The target was a DUF2513 domain-containing protein from Salibacterium.

Target sequence: MNRELTRELLLLVDAVADGLLSFDLTEVTQIYLPDEDSATIDVHIDRIAESGLLQMKHDRVVGLSSAGREFLS

Starting nanobody, numbered sequentially along the chain: QVQLVESGGGLVQPGGSLRLSCAASGFTFSILIMAWFRQAPGKEREGVSWLLTGPGSTTYVDSVKDRFTISRHNANNTVYLQMNMLKPEDTAIYYCAALAVTRRGGRRVPRWYWGQGTQVTVSS

Backbone model:
């Protein structure tokens, strides 16, 4: 269902992670999607992570996985 | 025309201070993050400090914590980096950058915009 929201979040992660070692993805996403509350954003980010679309390091998002990059193509 | 213009770089002795400024102009769309990056000779560019425009939260890479302070003057879209207790390891070209949202075919696209850089050299 929310393929467009997933695409927008992956584009945001890709852009932010392109040089920043640490960021609060919920806060950055809230500015990007101001009409969404933070709890809804957190649930969606968790679902994207559980689907294997994010690259993780020590429980932090550091970028897109190869599956996440393929989702954008 | 979108522009980011850095100033304030120079040569300073170890332990010294510099204040970098970045003036952002021409943005007709939302800026999400204002950031300072740096690139030392032979190294990859790295984020140094950044600020979220909404909540105002600031973040620093560990090597500059307690020495560098990022701040913003909202009225004129100017971002500063106060650099204290400078070390030779801080020698780099410092870039101002903005992550902003543009539109392409009706879709929102986040994209980094970059300044030209200002040299900081910390040497005896």
């Amino acid at each position: 269902m929310n393929r467009e929201l997933t695409r927008e979040l992956l584009l945001l992660v890709d852009a932010v992670a392109d040089g920043l070692l640490s960021f609060d993805l919920t806060e950055v996403t809230q500015i990007y999607l101001p009409d969404e509350d933070s709890a809804t954003i957190d649930v969606h980010i968790d679902r994207i992570a559980e689907s294997g679309l994010l690259q993780m390091k020590h429980d932090r998002v550091v970028g897109l996985s190869s599956a996440g990059r393929e989702f954008l193509s | 025309q979108v522009q980011l213009v850095e100033s304030g770089g120079g040569l300073v002795q170890p332990g010294g201070s510099l204040r970098l400024s970045c003036a952002a102009s021409g943005f007709t769309f939302s800026i999400l993050i204002m950031a300072w990056f740096r690139q030392a000779p032979g190294k990859e560019r790295e984020g140094v400090s950044w600020l979220l425009t909404g909540p105002g939260s600031t973040t620093y890479v560990d090597s500059v914590k307690d020495r560098f302070t990022i701040s913003r003057h909202n009225a004129n879209n100017t971002v500063y980096l106060q650099m204290n207790m400078l070390k030779p390891e801080d020698t780099a070209i410092y870039y101002c950058a903005a992550l902003a949202v543009t539109r392409r075919g009706g879709r929102r696209v986040p994209r980094w915009y970059w300044g030209q850089g200002t040299q900081v050299t910390v040497s005896s």

All structures and binding effects were computed, not measured.

The first design changed the binder's leucine 32 to tyrosine in CDR1 and tryptophan 112 to phenylalanine in CDR3; the predicted effect was detrimental. Leu32 had rested against the target's Ile31 and Tyr32, while Trp112 had covered target Leu20 and hydrogen-bonded to the backbone of Ala15. Phenylalanine cannot donate that bond, which may have mattered, but the variant could not be placed reliably on the target. Neither change was kept.

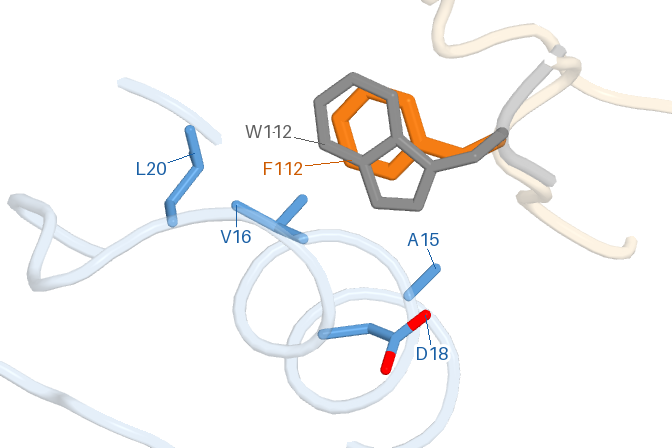
Tryptophan 112 to phenylalanine, with the old side chain in gray, the new one in orange, and target Ala15, Val16, Asp18 and Leu20 in blue. These views use one predicted model apiece and draw its polar contacts as dashes; some don't hold up in repeat predictions, and the text doesn't count them.

With leucine 32 to proline in CDR1 and leucine 52 to threonine in CDR2, predicted binding improved. Pro32 still met target Ile31 and Tyr32, whereas the smaller Thr52 kept target Ile31 but gave up Glu27 and Val28. The backbones of binder Ile33 and Leu99 gained hydrogen bonds to target Tyr32, suggesting that the loops had settled differently around that ring. Both changes entered the parent sequence, the best design so far.

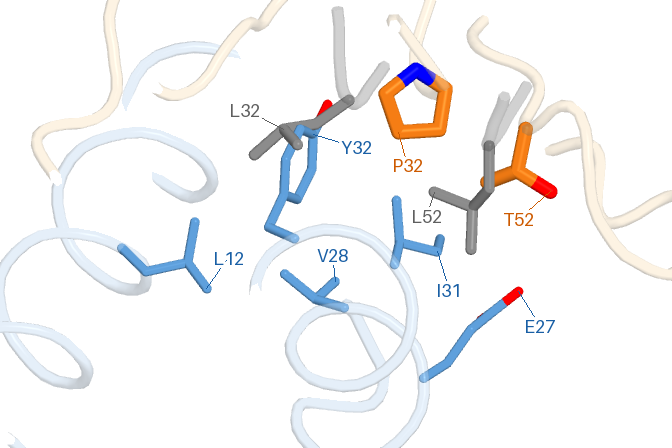
Leucine 52 to threonine and leucine 32 to proline, beside target Glu27, Val28, Ile31 and Tyr32.

After proline 32 to isoleucine, the computed affinity was about the same. The branched side chain reached target Val28 as well as Ile31 and Tyr32, but the backbone bonds from binder Ile33 and Leu99 to target Tyr32 disappeared. Added packing and lost hydrogen bonds may have cancelled out, and the parent sequence kept proline.

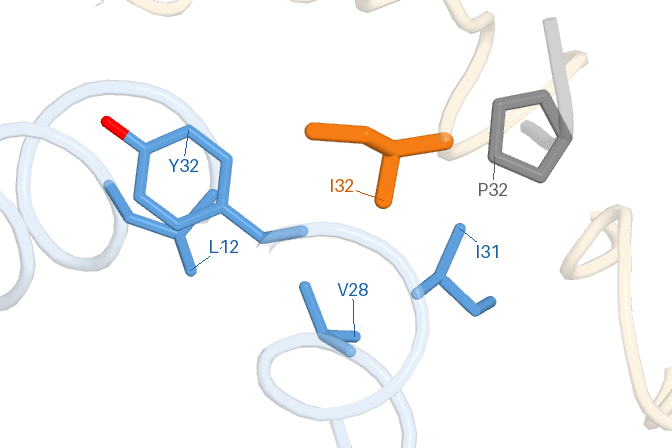
Proline 32 to isoleucine, with target Leu12, Val28, Ile31 and Tyr32.

The design with valine 101 to phenylalanine and arginine 107 to tyrosine, both in CDR3, was predicted to be strongly detrimental. Val101 had lain against target Tyr32, and Arg107 had formed a salt bridge with target Glu4 while running along Arg7, Glu8 and Leu11 of the same helix. No dependable model of the complex emerged, so crowding at 101 and the lost charge at 107 remained only possible causes. Both changes were dropped.

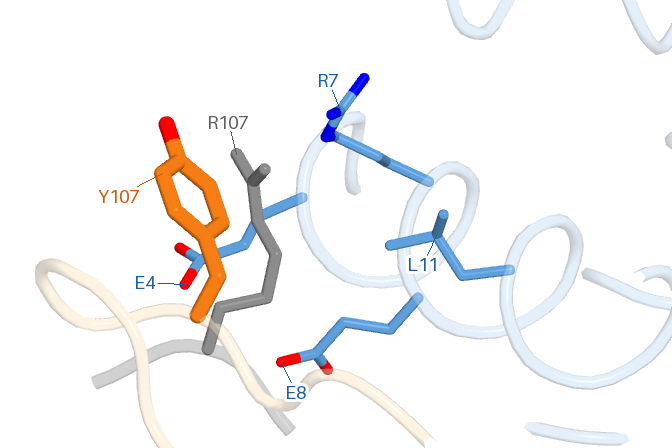
Arginine 107 to tyrosine, near target Glu4, Arg7, Glu8 and Leu11.

With arginine 107 to tyrosine and arginine 108 to lysine, modelled binding weakened sharply. Tyr107 made no lasting contact in place of the bridge to target Glu4. Lys108 preserved arginine's salt bridge to target Glu36 but lost the bridge and backbone hydrogen bond to Glu8. Poorer pairing with this acidic patch probably contributed, and the parent sequence stood.

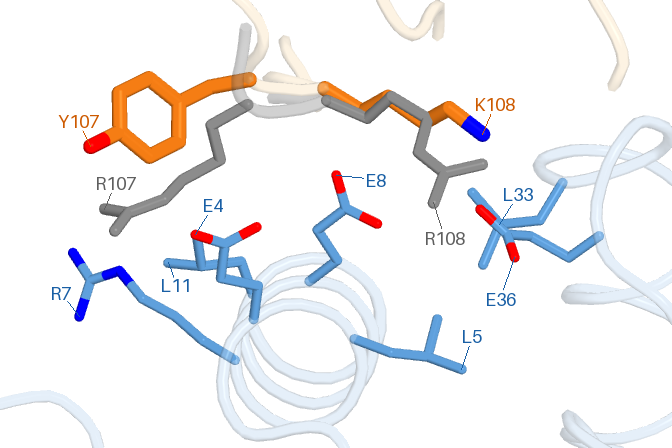
Arginine 108 to lysine and arginine 107 to tyrosine, with target Glu4, Arg7, Glu8, Leu33 and Glu36.

After valine 101 to arginine and arginine 108 to asparagine, the predicted affinity was higher. Arg101 lay against target Tyr32 as valine had, while Asn108 replaced the salt bridges to target Glu8 and Glu36 with a hydrogen bond to Glu8. Binder Ile33 shifted from target Tyr32 to the hydrophobic Val16, Leu20 and Val28. That packing may have helped, though neither change could be credited alone. Both joined the parent sequence.

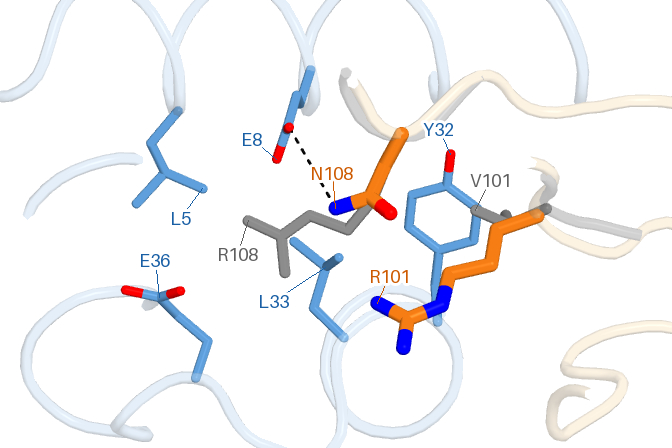
Arginine 108 to asparagine and valine 101 to arginine, with target Glu8, Tyr32, Leu33 and Glu36.

The next design combined proline 55 to glutamate with threonine 59 to serine in CDR2; the computed effect was inconsequential. Pro55 had leaned on target Glu27. Glu55 hydrogen-bonded to that residue through its backbone but also brought a like charge close, perhaps offsetting the gain. Position 59 only grazed target Ser22 with either side chain. Neither change was retained.

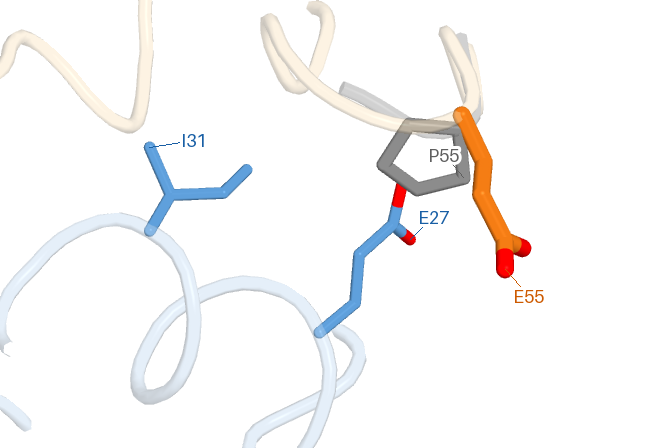
Proline 55 to glutamate, next to target Glu27 and Ile31.

With proline 55 to asparagine and arginine 101 to leucine, predicted binding weakened greatly. Asn55 scarcely reached target Glu27, where proline had packed, while Leu101 stayed on target Tyr32. Binder Ile33 lost target Val16 and Leu20, and binder Ser30 lost its hydrogen bond to the backbone of target Ile31. Other contacts formed, so these losses only partly explained the size of the drop. The design was set aside.

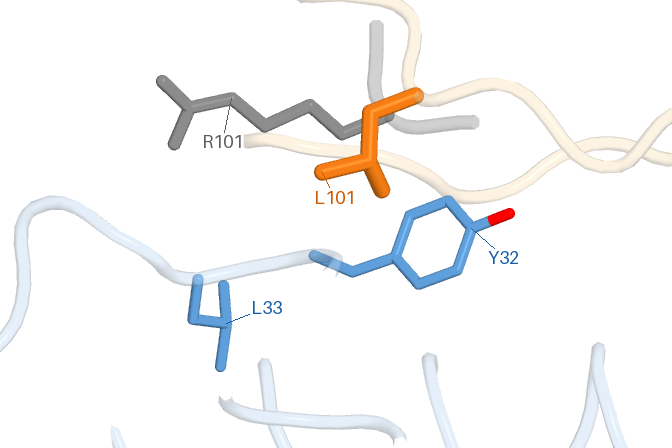
Arginine 101 to leucine, beside target Tyr32 and Leu33.

After isoleucine 33 to threonine in CDR1 and arginine 101 to phenylalanine, the expected affinity was much lower, and the parent sequence was kept. Ile33 had sat among target Val16, Leu20 and Val28, a greasy patch likely to suit a small polar residue less well. Arg101 had contacted target Tyr32. The variant had no trustworthy placement, leaving the role of each change unresolved.

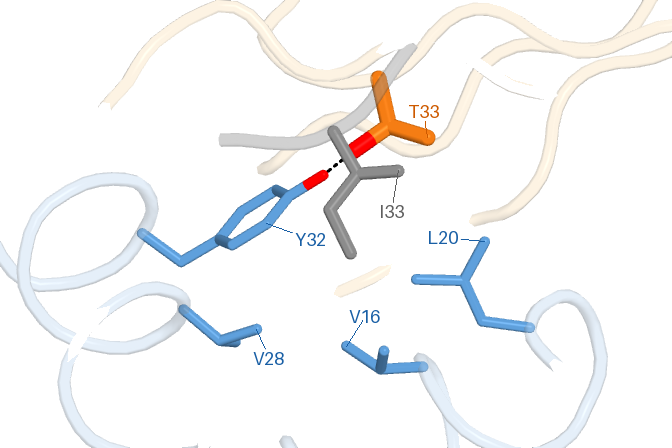
Isoleucine 33 to threonine, with target Val16, Leu20, Val28 and Tyr32.

Tryptophan 50 to isoleucine in CDR2 was assessed alone; the prediction was strongly detrimental. The broad indole ring had covered target Leu20 and Leu21. Isoleucine is also hydrophobic, so the result suggested that the ring's size and shape mattered, although the new contacts could not be modelled with confidence. Tryptophan stayed.

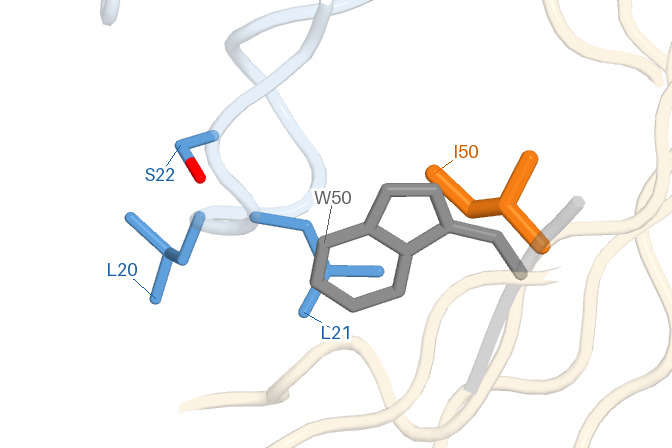
Tryptophan 50 to isoleucine, near target Leu20, Leu21 and Ser22.

With threonine 52 to valine in CDR2 and leucine 99 to glutamine in CDR3, computed binding fell steeply. In the parent sequence, Thr52 hydrogen-bonded to target Glu27 and Leu99 touched target Val16. Valine removed the hydroxyl, and glutamine put a polar amide where a hydrophobic contact had been. Either could have hurt, but no reliable complex was available to tell, and both were discarded.

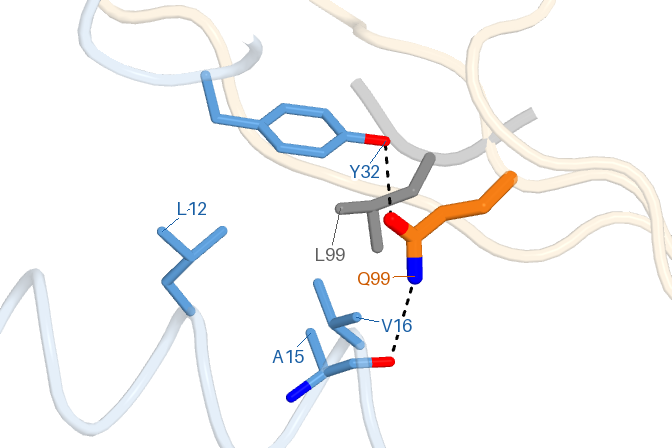
Leucine 99 to glutamine, with target Leu12, Ala15, Val16 and Tyr32.

After serine 30 to asparagine in CDR1 and threonine 53 to tyrosine in CDR2, the predicted affinity was far lower. Ser30 had hydrogen-bonded to the backbone of target Ile31, a residue that Thr53 only brushed. Larger side chains may have fitted poorly there, but the variant's position on the target was too uncertain to show it. The parent sequence was unchanged.

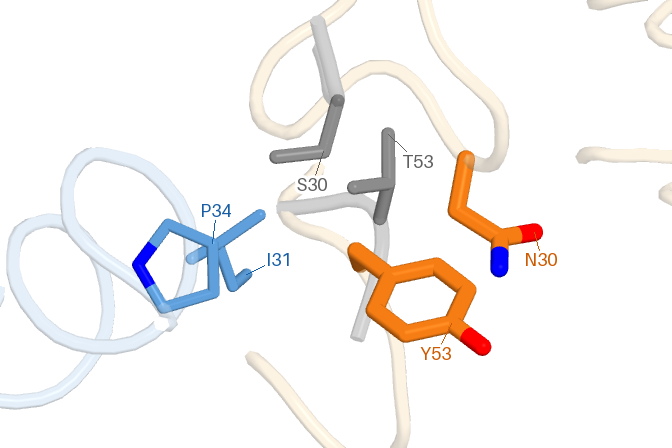
Serine 30 to asparagine and threonine 53 to tyrosine, overlaid on the parent's pose beside target Ile31 and Pro34.

The design pairing isoleucine 33 to threonine with threonine 53 to aspartate was computed to be highly detrimental. Thr33 exchanged isoleucine's packing against target Val16, Leu20 and Val28 for a hydrogen bond to Tyr32, and Asp53 lost even the light touch on target Ile31. Binder Pro110 also left target Leu11. The new polar contacts apparently did not repay the lost hydrophobic ones, and neither change was kept.

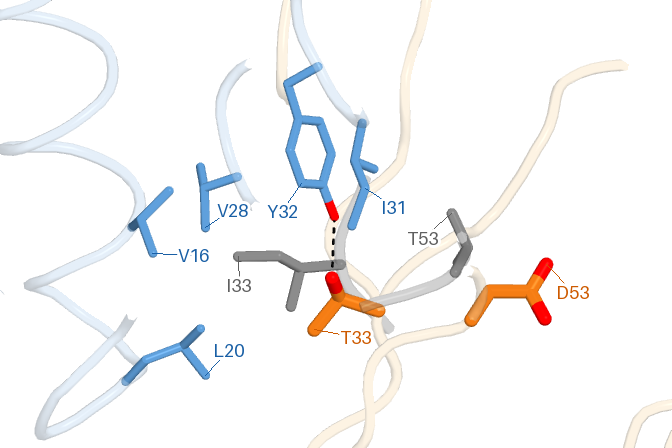
Isoleucine 33 to threonine and threonine 53 to aspartate, with target Val16, Leu20, Val28, Ile31 and Tyr32.

With proline 32 to glycine in CDR1 and serine 57 to alanine in CDR2, modelled binding weakened. Glycine only skimmed target Ile31 and Tyr32, against which proline had packed, and alanine lacked the hydroxyl that had bonded to target Glu27. Either loss, or a more flexible CDR1, could have accounted for the decline. The parent sequence stood.

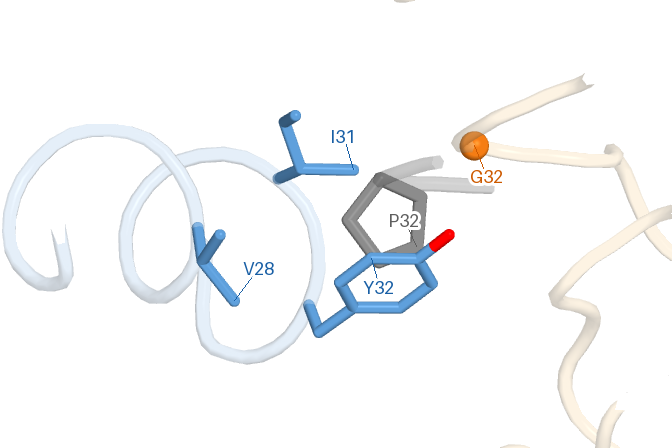
Proline 32 to glycine, beside target Val28, Ile31 and Tyr32.

After proline 32 to isoleucine, now in a parent sequence carrying Arg101 and Asn108, the predicted affinity was higher. Ile32 contacted target Ile31 and Tyr32, just as proline had. Elsewhere, binder Thr52 and Pro55 gained packing against target Ile31 and the backbone of binder Val109 bonded to target Tyr32, though binder Ser30 lost its hydrogen bond. The same change had been neutral earlier, so its value seemed to depend on CDR3. It was carried forward.

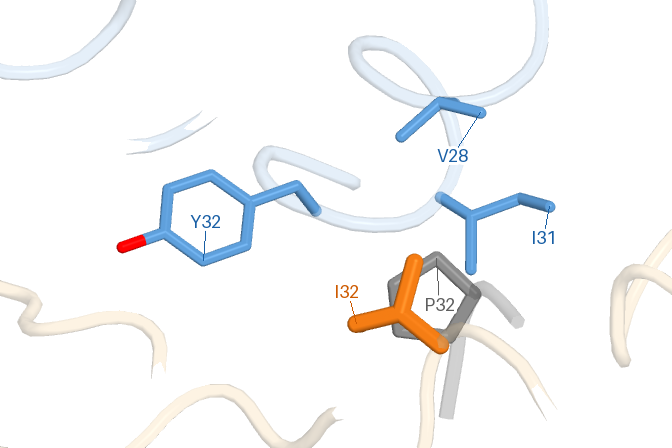
Proline 32 to isoleucine, with target Val28, Ile31 and Tyr32.

Arginine 101 to alanine was evaluated by itself; the predicted effect was detrimental. Alanine still touched target Tyr32 but could not reproduce arginine's hydrogen bond to its backbone. Binder Arg107, Asn108 and Gly47 also lost their polar links to target Glu4, Glu8 and Gly19, respectively. Arginine may therefore have steadied the wider interface, and it was retained.

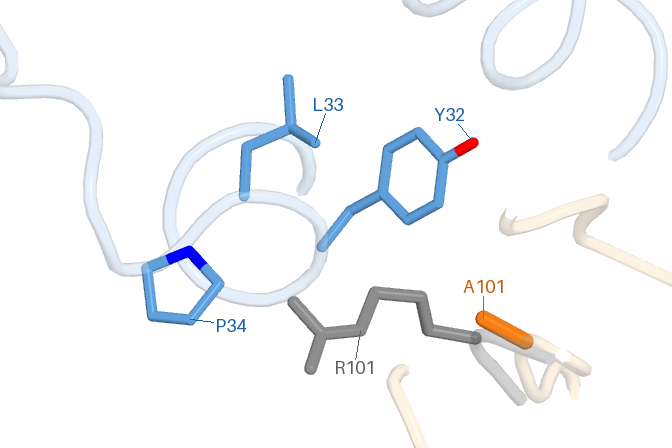
Arginine 101 to alanine, near target Tyr32, Leu33 and Pro34.

With proline 55 to threonine and tryptophan 112 to glutamine, predicted binding weakened severely. Thr55 hydrogen-bonded to target Glu27 in place of proline's packing on Glu27 and Ile31. Gln112 preserved the bond to the backbone of target Ala15 but no longer covered Leu20. Hydrogen bonds appeared not to make up for the lost packing, though the two changes were not separated. Neither was adopted.

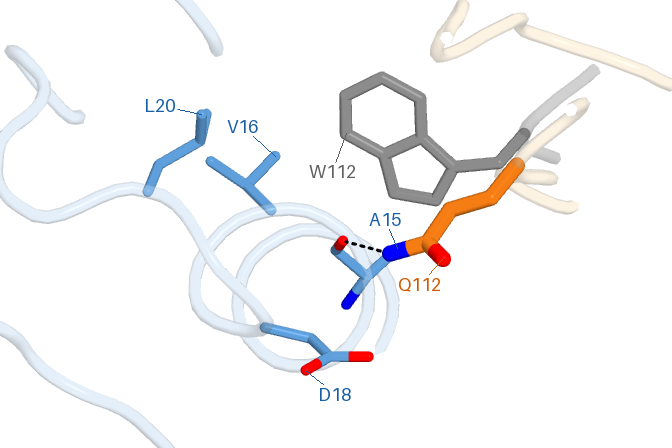
Tryptophan 112 to glutamine, with target Ala15, Val16, Asp18 and Leu20.

The best design overall differed from the start by leucine 32 to isoleucine, leucine 52 to threonine, valine 101 to arginine and arginine 108 to asparagine. Its predicted binding was far better than the starting nanobody's, and its interface was modelled with moderate confidence.

Final sequence: QVQLVESGGGLVQPGGSLRLSCAASGFTFSIIIMAWFRQAPGKEREGVSWLTTGPGSTTYVDSVKDRFTISRHNANNTVYLQMNMLKPEDTAIYYCAALARTRRGGRNVPRWYWGQGTQVTVSS

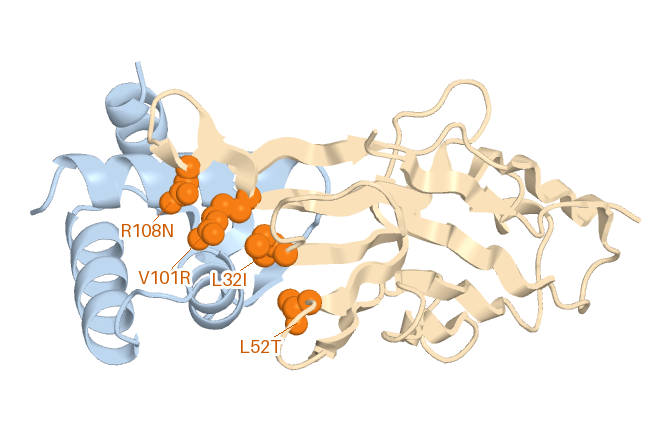
The whole final complex, with the target in pale blue, the binder in pale orange and the side chains that differ from the start as orange spheres.

The predictions favored a binder that covered the target's hydrophobic surface with well-fitted nonpolar side chains. Binder Trp50 and Trp112 lay over target Leu20, binder Ile33 met target Val16 and Val28, and binder Ile32 sat against target Ile31 and Tyr32. Single changes supported a large aromatic residue at 50 and, once Arg101 and Asn108 were present, isoleucine over proline at 32. Binder Pro110 and the framework residues Phe37, Gly47 and Val61 also made contacts but were never varied.

Around that core, the favored design offered polar partners: the small hydroxyl residues Thr52 and Ser57 for target Glu27, the positive Arg107 for target Glu4, and Asn108 for target Glu8. The evidence for these came only from paired changes. At binder position 101, arginine both packed against target Tyr32 and bonded to its backbone, and it outperformed alanine directly.

The predictions argued against shrinking Trp50 or Arg101. With less certainty about the individual causes, they also disfavored designs that replaced Trp112, put polar residues at binder positions 33 or 99, left only glycine at 32, or introduced aromatic rings at 32, 53, 101 or 107.